# Interface edits in a minibinder against a DUF2604 domain protein

The binder covered a surface of strands and neighboring loops on the DUF2604 domain-containing protein from Nitrososphaeria. This patch combined nonpolar side chains, charged residues and the accessible backbone of glycine-containing loops.

Target sequence: MSSQSSNQDTRGNTPRFQVIFVIQGREFPVTVNANQAIRGAVQQALHDSGNQGSADGWQLRTEDGHLLDLQQSFESQGITSTVKLFLSKGAGRGG

Starting binder, a helical design of 87 residues: QQQQQQQSEEEEVRFLLDMLYYKLRQSPGVDTTILQEFYEQFFGSEGGASLTEEELKALKKLQKKGKKYKKLFKKLMKKIKKMRKKS

Modelled complex:
């Protein structure tokens, strides 16, 4: 309870923002930090959508179609504020 | 294995369909029932990824309504035709 007062003081709390993952036409918002690796957020969105398995089988693209690297952070890919990103199933490893 | 290039194109088709489906659902007055059915067949079933001529015509009609998304529609239709191998 009193920690909220400390949190306002620390400013070290990185601001969070929402990435809205579009999966199969549906939105799945995930709150993220810009420094966080994208893969973790993708995994959360996939879980929320009822898709199981590794994020490695999926591709994430911007609205412009730019493929994002899931092992990078949001900010290293230029994503620092609320945005819609599109998840689509990749080639898959299995035949 | 030509399948690798086809898989990459399939991945792009999935992305384009997903984006288009999402954007059209936001547009008022656009009937996306045919697109939703096509999306389910194309991505929701292992054996159902085929487009009928009726579905292709419906997509082309949606292309006219999606003037903001004309490039996406055009790219999508071109890739789908490639994947289906016009006989």
């Amino acid at each position: 309870m009193s920690s909220q007062s400390s949190n306002q003081d620390t400013r070290g709390n990185t601001p969070r923002f929402q990435v809205i993952f579009v999966i199969q036409g549906r939105e799945f918002p995930v709150t993220v930090n810009a420094n966080q690796a994208i893969r973790g957020a993708v995994q959360q969105a996939l879980h929320d959508s009822g898709n199981q398995g590794s994020a490695d089988g999926w591709q994430l693209r911007t609205e412009d179609g730019h493929l994002l690297d899931l092992q990078q952070s949001f900010e290293s890919q230029g994503i620092t504020s609320t945005v819609k990103l599109f998840l689509s199933k990749g080639a898959g490893r299995g035949g | 294995q030509q399948q690798q290039q086809q898989q990459s194109e399939e991945e792009e088709v999935r992305f384009l369909l997903d984006m288009l489906y999402y954007k059209l659902r936001q547009s008022p007055g656009v009937d996306t029932t045919i697109l939703q059915e096509f999306y389910e067949q194309f991505f929701g079933s292992e054996g159902g990824a085929s487009l009928t001529e009726e579905e292709l015509k419906a997509l082309k009609k949606l292309q006219k309504k999606g003037k903001k998304y004309k490039k996406l529609f055009k790219k999508l239709m071109k890739k789908i035709k490639k994947m289906r191998k016009k006989s």

Helix 1 formed the initial interface. Binder F15, M19 and Y22 gathered around target F86, while binder K23 formed a salt bridge with target E63. Toward one end of the helix, binder Q7 and E11 met target A91; toward the other, binder Y21 and R25 met target G25.

All structures and effects on binding described here were computed, not measured. Each variant was made from, and compared with, the best design so far, called the baseline.

## 1. Position 15

Changing F to M at position 15 was predicted to weaken binding. In the baseline, this helix 1 ring rested against target R61, G65 and F86, whereas the methionine variant could not be placed reliably on the target. Methionine is also nonpolar, so the loss suggested a need for the ring's flat, rigid shape, which suits both arginine and aromatic neighbors. F15 was retained.

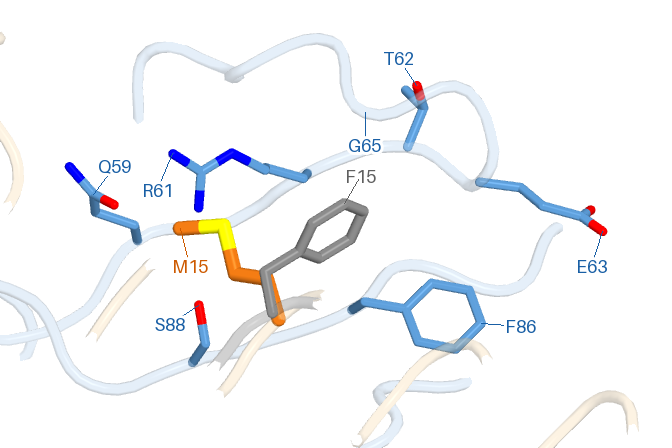
F to M at position 15, overlaid on the baseline pose near target R61, G65 and F86, with the old side chain gray, the new one orange and target residues blue. Throughout, dashed lines are the polar contacts of just the one model drawn; the discussion ignores those that don't recur across predictions.

## 2. Positions 12 and 15

With E to D at position 12 and F to L at position 15, computed binding went down. Binder E12 had only grazed target R61, so removal of the well-packed F15 ring seemed the likelier cause, although the edits were not separated. No dependable bound arrangement emerged, and the baseline stood.

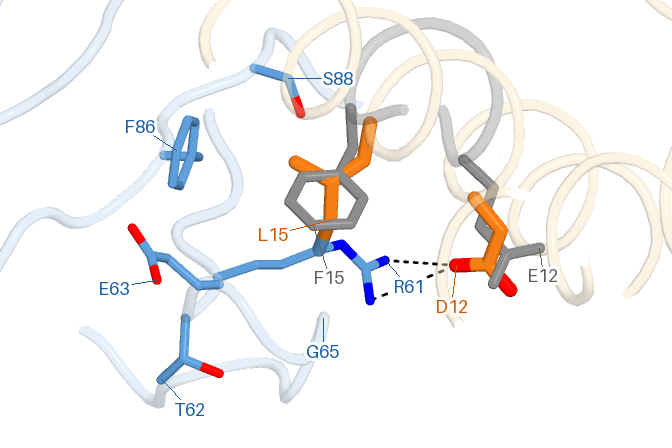
F to L at position 15 and E to D at position 12, beside target R61, E63 and F86.

## 3. Positions 7, 14 and 25

The combination of Q to H at position 7, R to K at position 14 and R to A at position 25 was computed to be unfavorable. Binder Q7 had touched target A91, binder R14 had brushed target S88 and K89, and binder R25 had hydrogen-bonded to the backbone of target G25. An alanine side chain cannot make that bond, which may have mattered, but the variant's placement was too uncertain to tell. It was set aside.

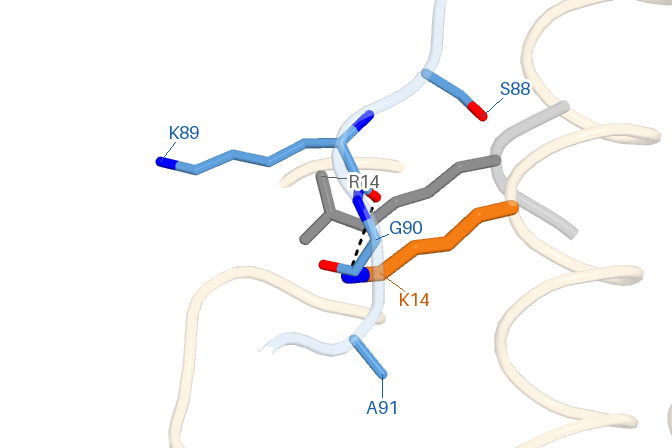
R to K at position 14, with target S88, K89, G90 and A91.

## 4. Positions 11, 15 and 18

After E to L at position 11, F to Y at position 15 and D to G at position 18, the modelled interaction got weaker. No trustworthy pose was found, and any of these helix 1 edits could have contributed. Leucine lacks the polar group of binder E11, which had hydrogen-bonded to target Q59 and the A91 backbone. Tyrosine added a hydroxyl to an already packed ring, and glycine tends to loosen helices. None was kept.

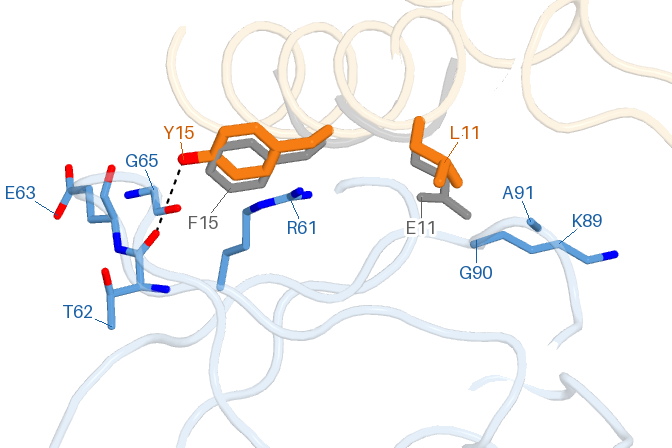
F to Y at position 15 and E to L at position 11, near target R61, G65, G90 and A91.

## 5. Positions 19 and 21

Editing M to E at position 19 and Y to R at position 21 lowered computed binding. Binder M19 had lain against target E63 and F86, and binder Y21 against target G25. A glutamate beside target E63 would plausibly be repelled, and would be a poor partner for the nearby ring. With no reliable complex to confirm this, it remained an inference. The baseline was unchanged.

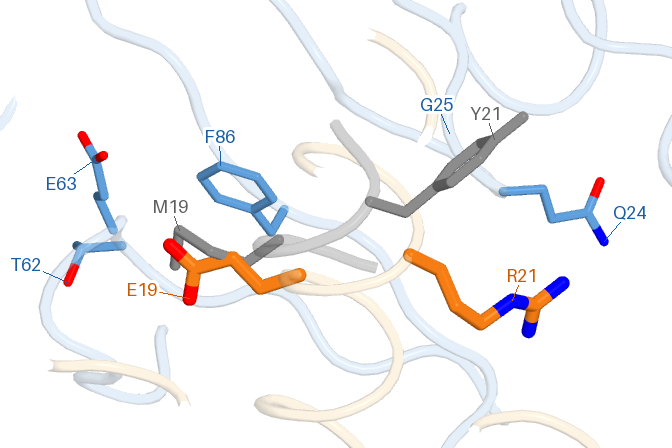
M to E at position 19 and Y to R at position 21, with target G25, E63 and F86.

## 6. Positions 14, 15, 21 and 22

This variant combined R to Y at position 14, F to M at position 15, Y to W at position 21 and Y to L at position 22, and was predicted to weaken binding. Its position on the target was unresolved. Binder Y22 had contacted target V22, G25 and F86 and hydrogen-bonded to target E27 and K84, a dual role that leucine cannot fill. However, M15 had been unfavorable alone, so the cost of losing the tyrosine was unclear. The variant was dropped.

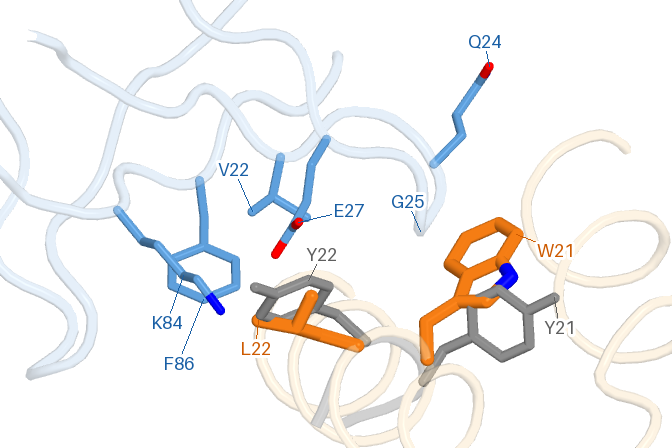
Y to L at position 22 and Y to W at position 21, among target V22, G25, E27, K84 and F86.

## 7. Positions 14, 18 and 19

Together, R to D at position 14, D to L at position 18 and M to F at position 19 made the modelled interaction weaker. Binder R14 and D18 had made only glancing contacts, the latter with target Q24, G25 and L87. Leucine may have suited the polar backbone there poorly, or phenylalanine may have crowded target E63 and F86. The variant gave no convincing pose to distinguish these possibilities and was not retained.

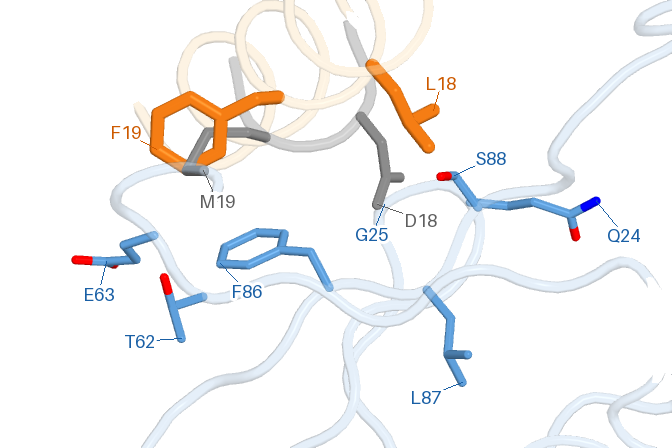
D to L at position 18 and M to F at position 19, near target Q24, G25, E63, F86 and L87.

## 8. Positions 42 and 44

Changing F to L at position 42 and G to Q at position 44 was predicted to strengthen binding. Neither helix 2 position touched the target consistently, before or after. Elsewhere, binder F43 gained contact with target K89, and binder R14 gained a hydrogen bond to the backbone of target G90. Glutamine favors helices more than glycine does, so the pair may have acted by steadying or repositioning helix 2. The variant became the baseline.

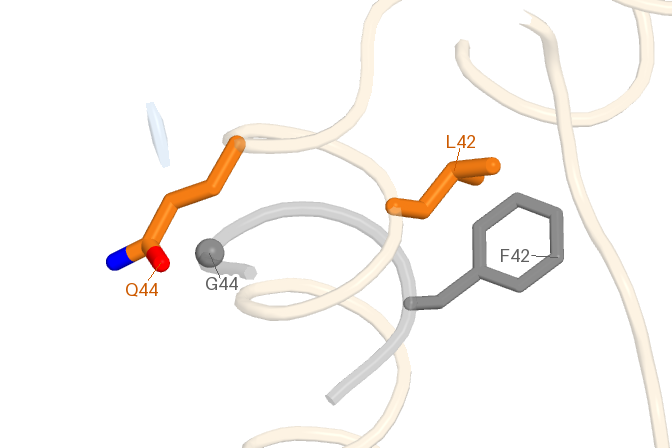
F to L at position 42 and G to Q at position 44, with no target residue near enough to show.

## 9. Positions 19, 22 and 43

With M to V at position 19, Y to D at position 22 and F to W at position 43, computed binding fell. Binder D22 formed a salt bridge with target K84, but lost the tyrosine's packing against target V22 and G25 and brought negative charge close to target E27. Binder V19 no longer reached target E63, nor binder W43 target K89.

Binder Q7, R14 and D18 also lost contacts. The new salt bridges, including one from binder R25 to target E27, apparently did not compensate, and the edits were discarded.

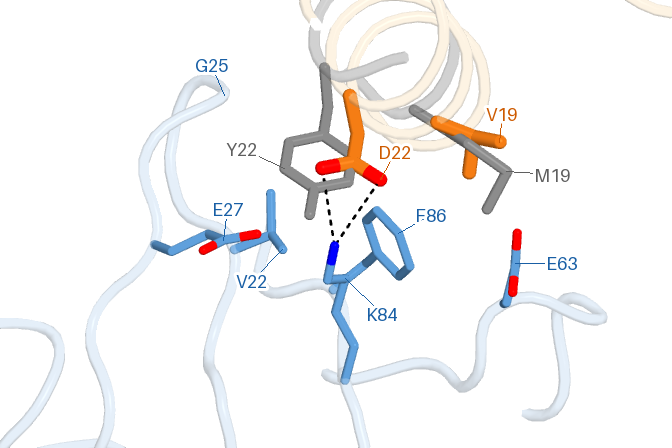
Y to D at position 22 and M to V at position 19, with target V22, E27, E63, K84 and F86.

## 10. Positions 4 and 18

Editing Q to M at position 4 and D to S at position 18 left computed binding about the same. Position 4 had no lasting target contact in either form. In this baseline, binder D18 hydrogen-bonded to the backbone of target Q24 and G25, whereas serine only skimmed target L87. The aspartate's bonds therefore seemed to bring little net benefit, perhaps because removing water from a charged group is costly. The baseline stood.

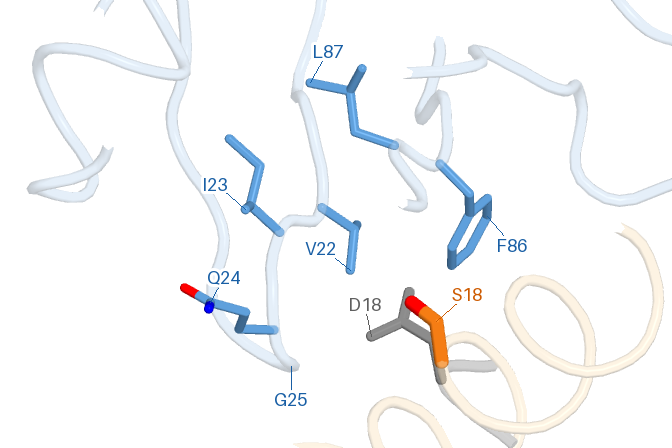
D to S at position 18, beside target V22, Q24, G25 and L87.

## 11. Positions 15 and 46

After F to G at position 15 and E to P at position 46, the modelled interaction got far weaker. The variant had no credible placement. Glycine removed the entire side chain that had covered target R61, G65 and F86, consistent with the earlier losses at this position. Binder E46 had made no persistent contact, but proline could also have distorted helix 2. Both edits were rejected.

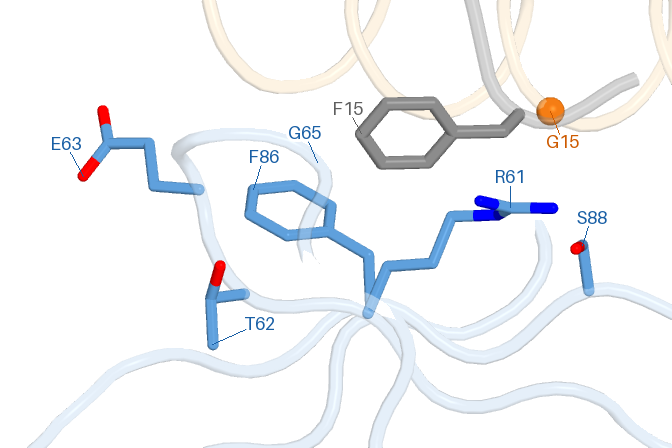
F to G at position 15, facing target R61, E63, G65 and F86.

## 12. Position 18

The single edit D to N at position 18 was computed to be favorable. Binder N18 kept the hydrogen bonds to the backbone of target Q24 and G25, added others to the backbone of target V22 and L87, and packed against that valine. Asparagine is about the size of aspartate but is neutral and can both donate and accept hydrogen bonds, which probably let it bridge these strands. The edit was carried forward, even though binder R25 now approached the similarly charged target R26.

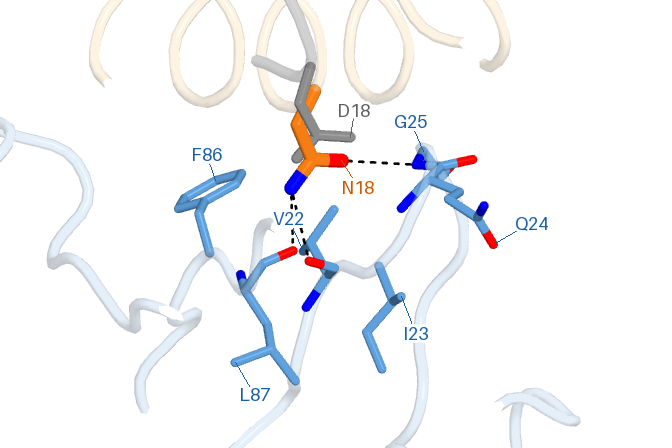
D to N at position 18, beside target V22, Q24, G25 and L87.

## 13. Positions 21 and 43

Changing Y to F at position 21 and F to L at position 43 was computed to be roughly neutral. Binder F21 lay against target Q24 and G25 as the tyrosine had, suggesting that the hydroxyl was dispensable. Binder L43 gave up the phenylalanine's contacts with target W58 and K89, while binder E10 gained one with target A91. These changes were either minor or offsetting, and neither edit was adopted.

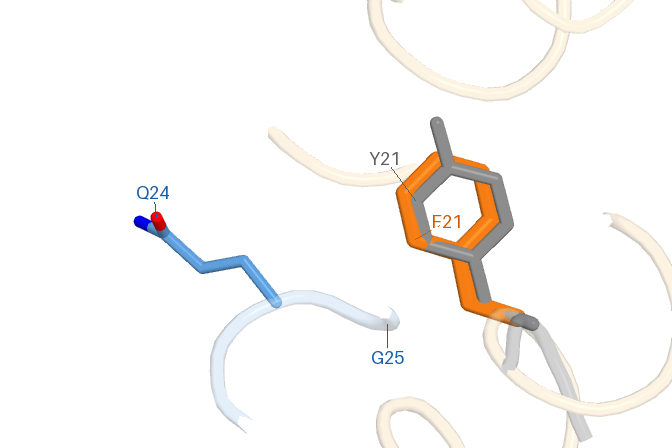
Y to F at position 21, next to target Q24 and G25.

## 14. Positions 19, 21, 38 and 51

With M to L at position 19, Y to L at position 21, F to V at position 38 and L to I at position 51, computed binding went up. Binder L19 preserved the packing against target E63 and F86, and binder L21 still touched target G25, though not Q24. Position 38 in helix 2 and position 51 in a loop stayed off the interface. The contacts did not explain the gain, but showed that position 21 could do without a ring. All four edits entered the baseline.

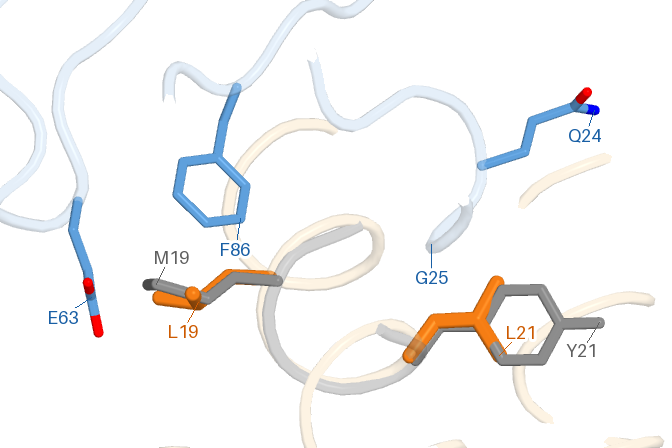
M to L at position 19 and Y to L at position 21, with target Q24, G25, E63 and F86.

## 15. Positions 10, 27 and 43

The set of E to T at position 10, S to I at position 27 and F to M at position 43 made the modelled interaction stronger. Binder T10 settled against target A91, which the glutamate had scarcely reached; its methyl group may have suited that small nonpolar partner. Binder M43 maintained contact with target K89, while binder I27, in a loop, had no regular target partner. The edits were kept together, with their individual contributions unknown.

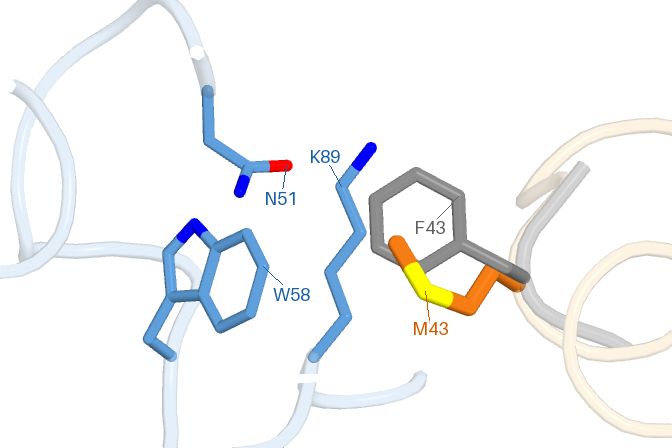
F to M at position 43, near target N51, W58 and K89.

## 16. Positions 7 and 10

After Q to H at position 7 and T to M at position 10, predicted binding was essentially unchanged. Binder H7 met target A91 as glutamine had, while binder M10 lost the threonine's contact with it. This end of helix 1 thus appeared tolerant, and histidine seemed less likely to have caused the loss in variant 3. The baseline kept Q7 and T10.

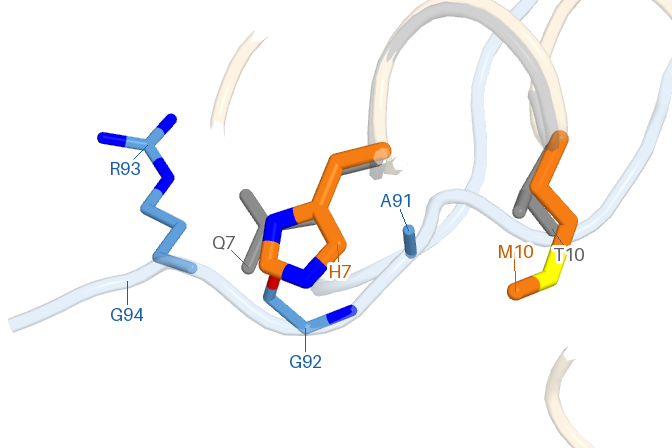
Q to H at position 7 and T to M at position 10, along target A91, G92, R93 and G94.

## 17. Positions 8 and 86

Editing S to R at position 8 and K to L at position 86 raised computed binding. These binder positions, in helices 1 and 4 respectively, had no sustained contact with the target in either design. An effect on the binder's own helices was possible, but the interface offered no explanation. Both edits were carried forward.

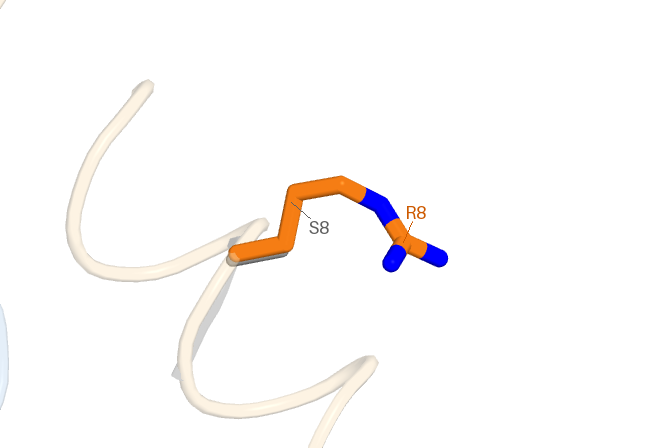
S to R at position 8, with no target residue within drawing distance.

## 18. Positions 40, 41 and 66

The combination of E to K at position 40, Q to I at position 41 and G to H at position 66 was predicted to strengthen binding. Binder E40 had lightly touched target Q24, but none of the new residues, in helices 2 and 3, engaged the target steadily.

Nearby, binder L42 and M43 gained packing against target Q24, although M43 lost contact with target W58. Binder R25 moved its backbone hydrogen bond from target Q24 to G25 and no longer sat close to target R26. The benefit may therefore have been indirect, through altered helix 2 packing and less charge repulsion. The edits were retained.

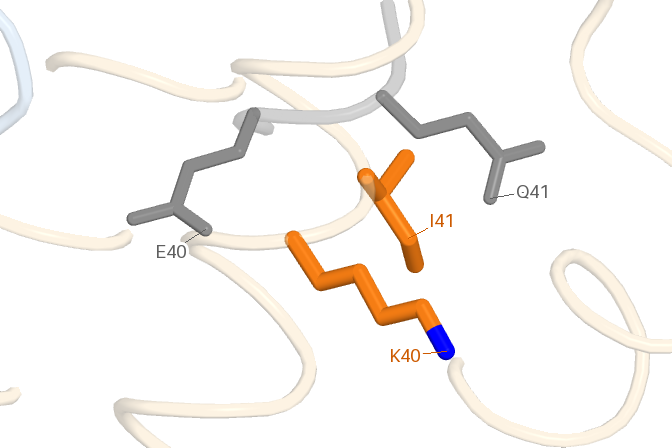
E to K at position 40 and Q to I at position 41, with the previous binder overlaid on the new pose and no target residue close enough to show.

## The resulting design and the target's preferences

Variant 18 was the best design overall, with far stronger predicted binding than the start and a confidently modelled interface.

Final sequence: QQQQQQQRETEEVRFLLNLLLYKLRQIPGVDTTILQEVYKILMQSEGGASITEEELKALKKLQKKHKKYKKLFKKLMKKIKKMRKLS

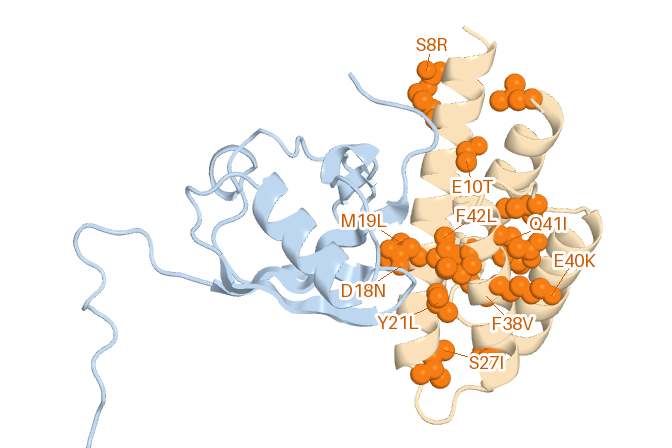
The whole final complex, with the target pale blue, the binder pale orange and side chains that differ from the start as orange spheres.

The predictions favored an interface carried by helix 1. They preferred phenylalanine at binder position 15, against target R61 and F86, and tyrosine at position 22, combining ring packing with hydrogen bonds to target E27 and K84. Position 19 suited a medium-sized nonpolar residue such as leucine or methionine. At position 18, the neutral amide of asparagine best matched the target's backbone. Only the preferences at positions 15 and 18 were supported by single edits.

Around this center, the favored design used polar side chains: binder E11 against target Q59 and the A91 loop, binder R14 and R25 against target backbone, and binder K23 opposite target E63. Helix 2 added nonpolar L42 and M43 and hydrogen-bonding E46 around target Q24. Binder positions 7, 10 and 21 were more permissive, and several predicted gains came from edits outside the interface.

The predictions argued most clearly against replacing binder F15. With less certainty, because the edits came in groups, they also disfavored removing the ring at position 22, placing acidic residues at positions 19 or 22 beside the target's glutamates, and stripping the hydrogen-bonding groups from positions 11 and 25.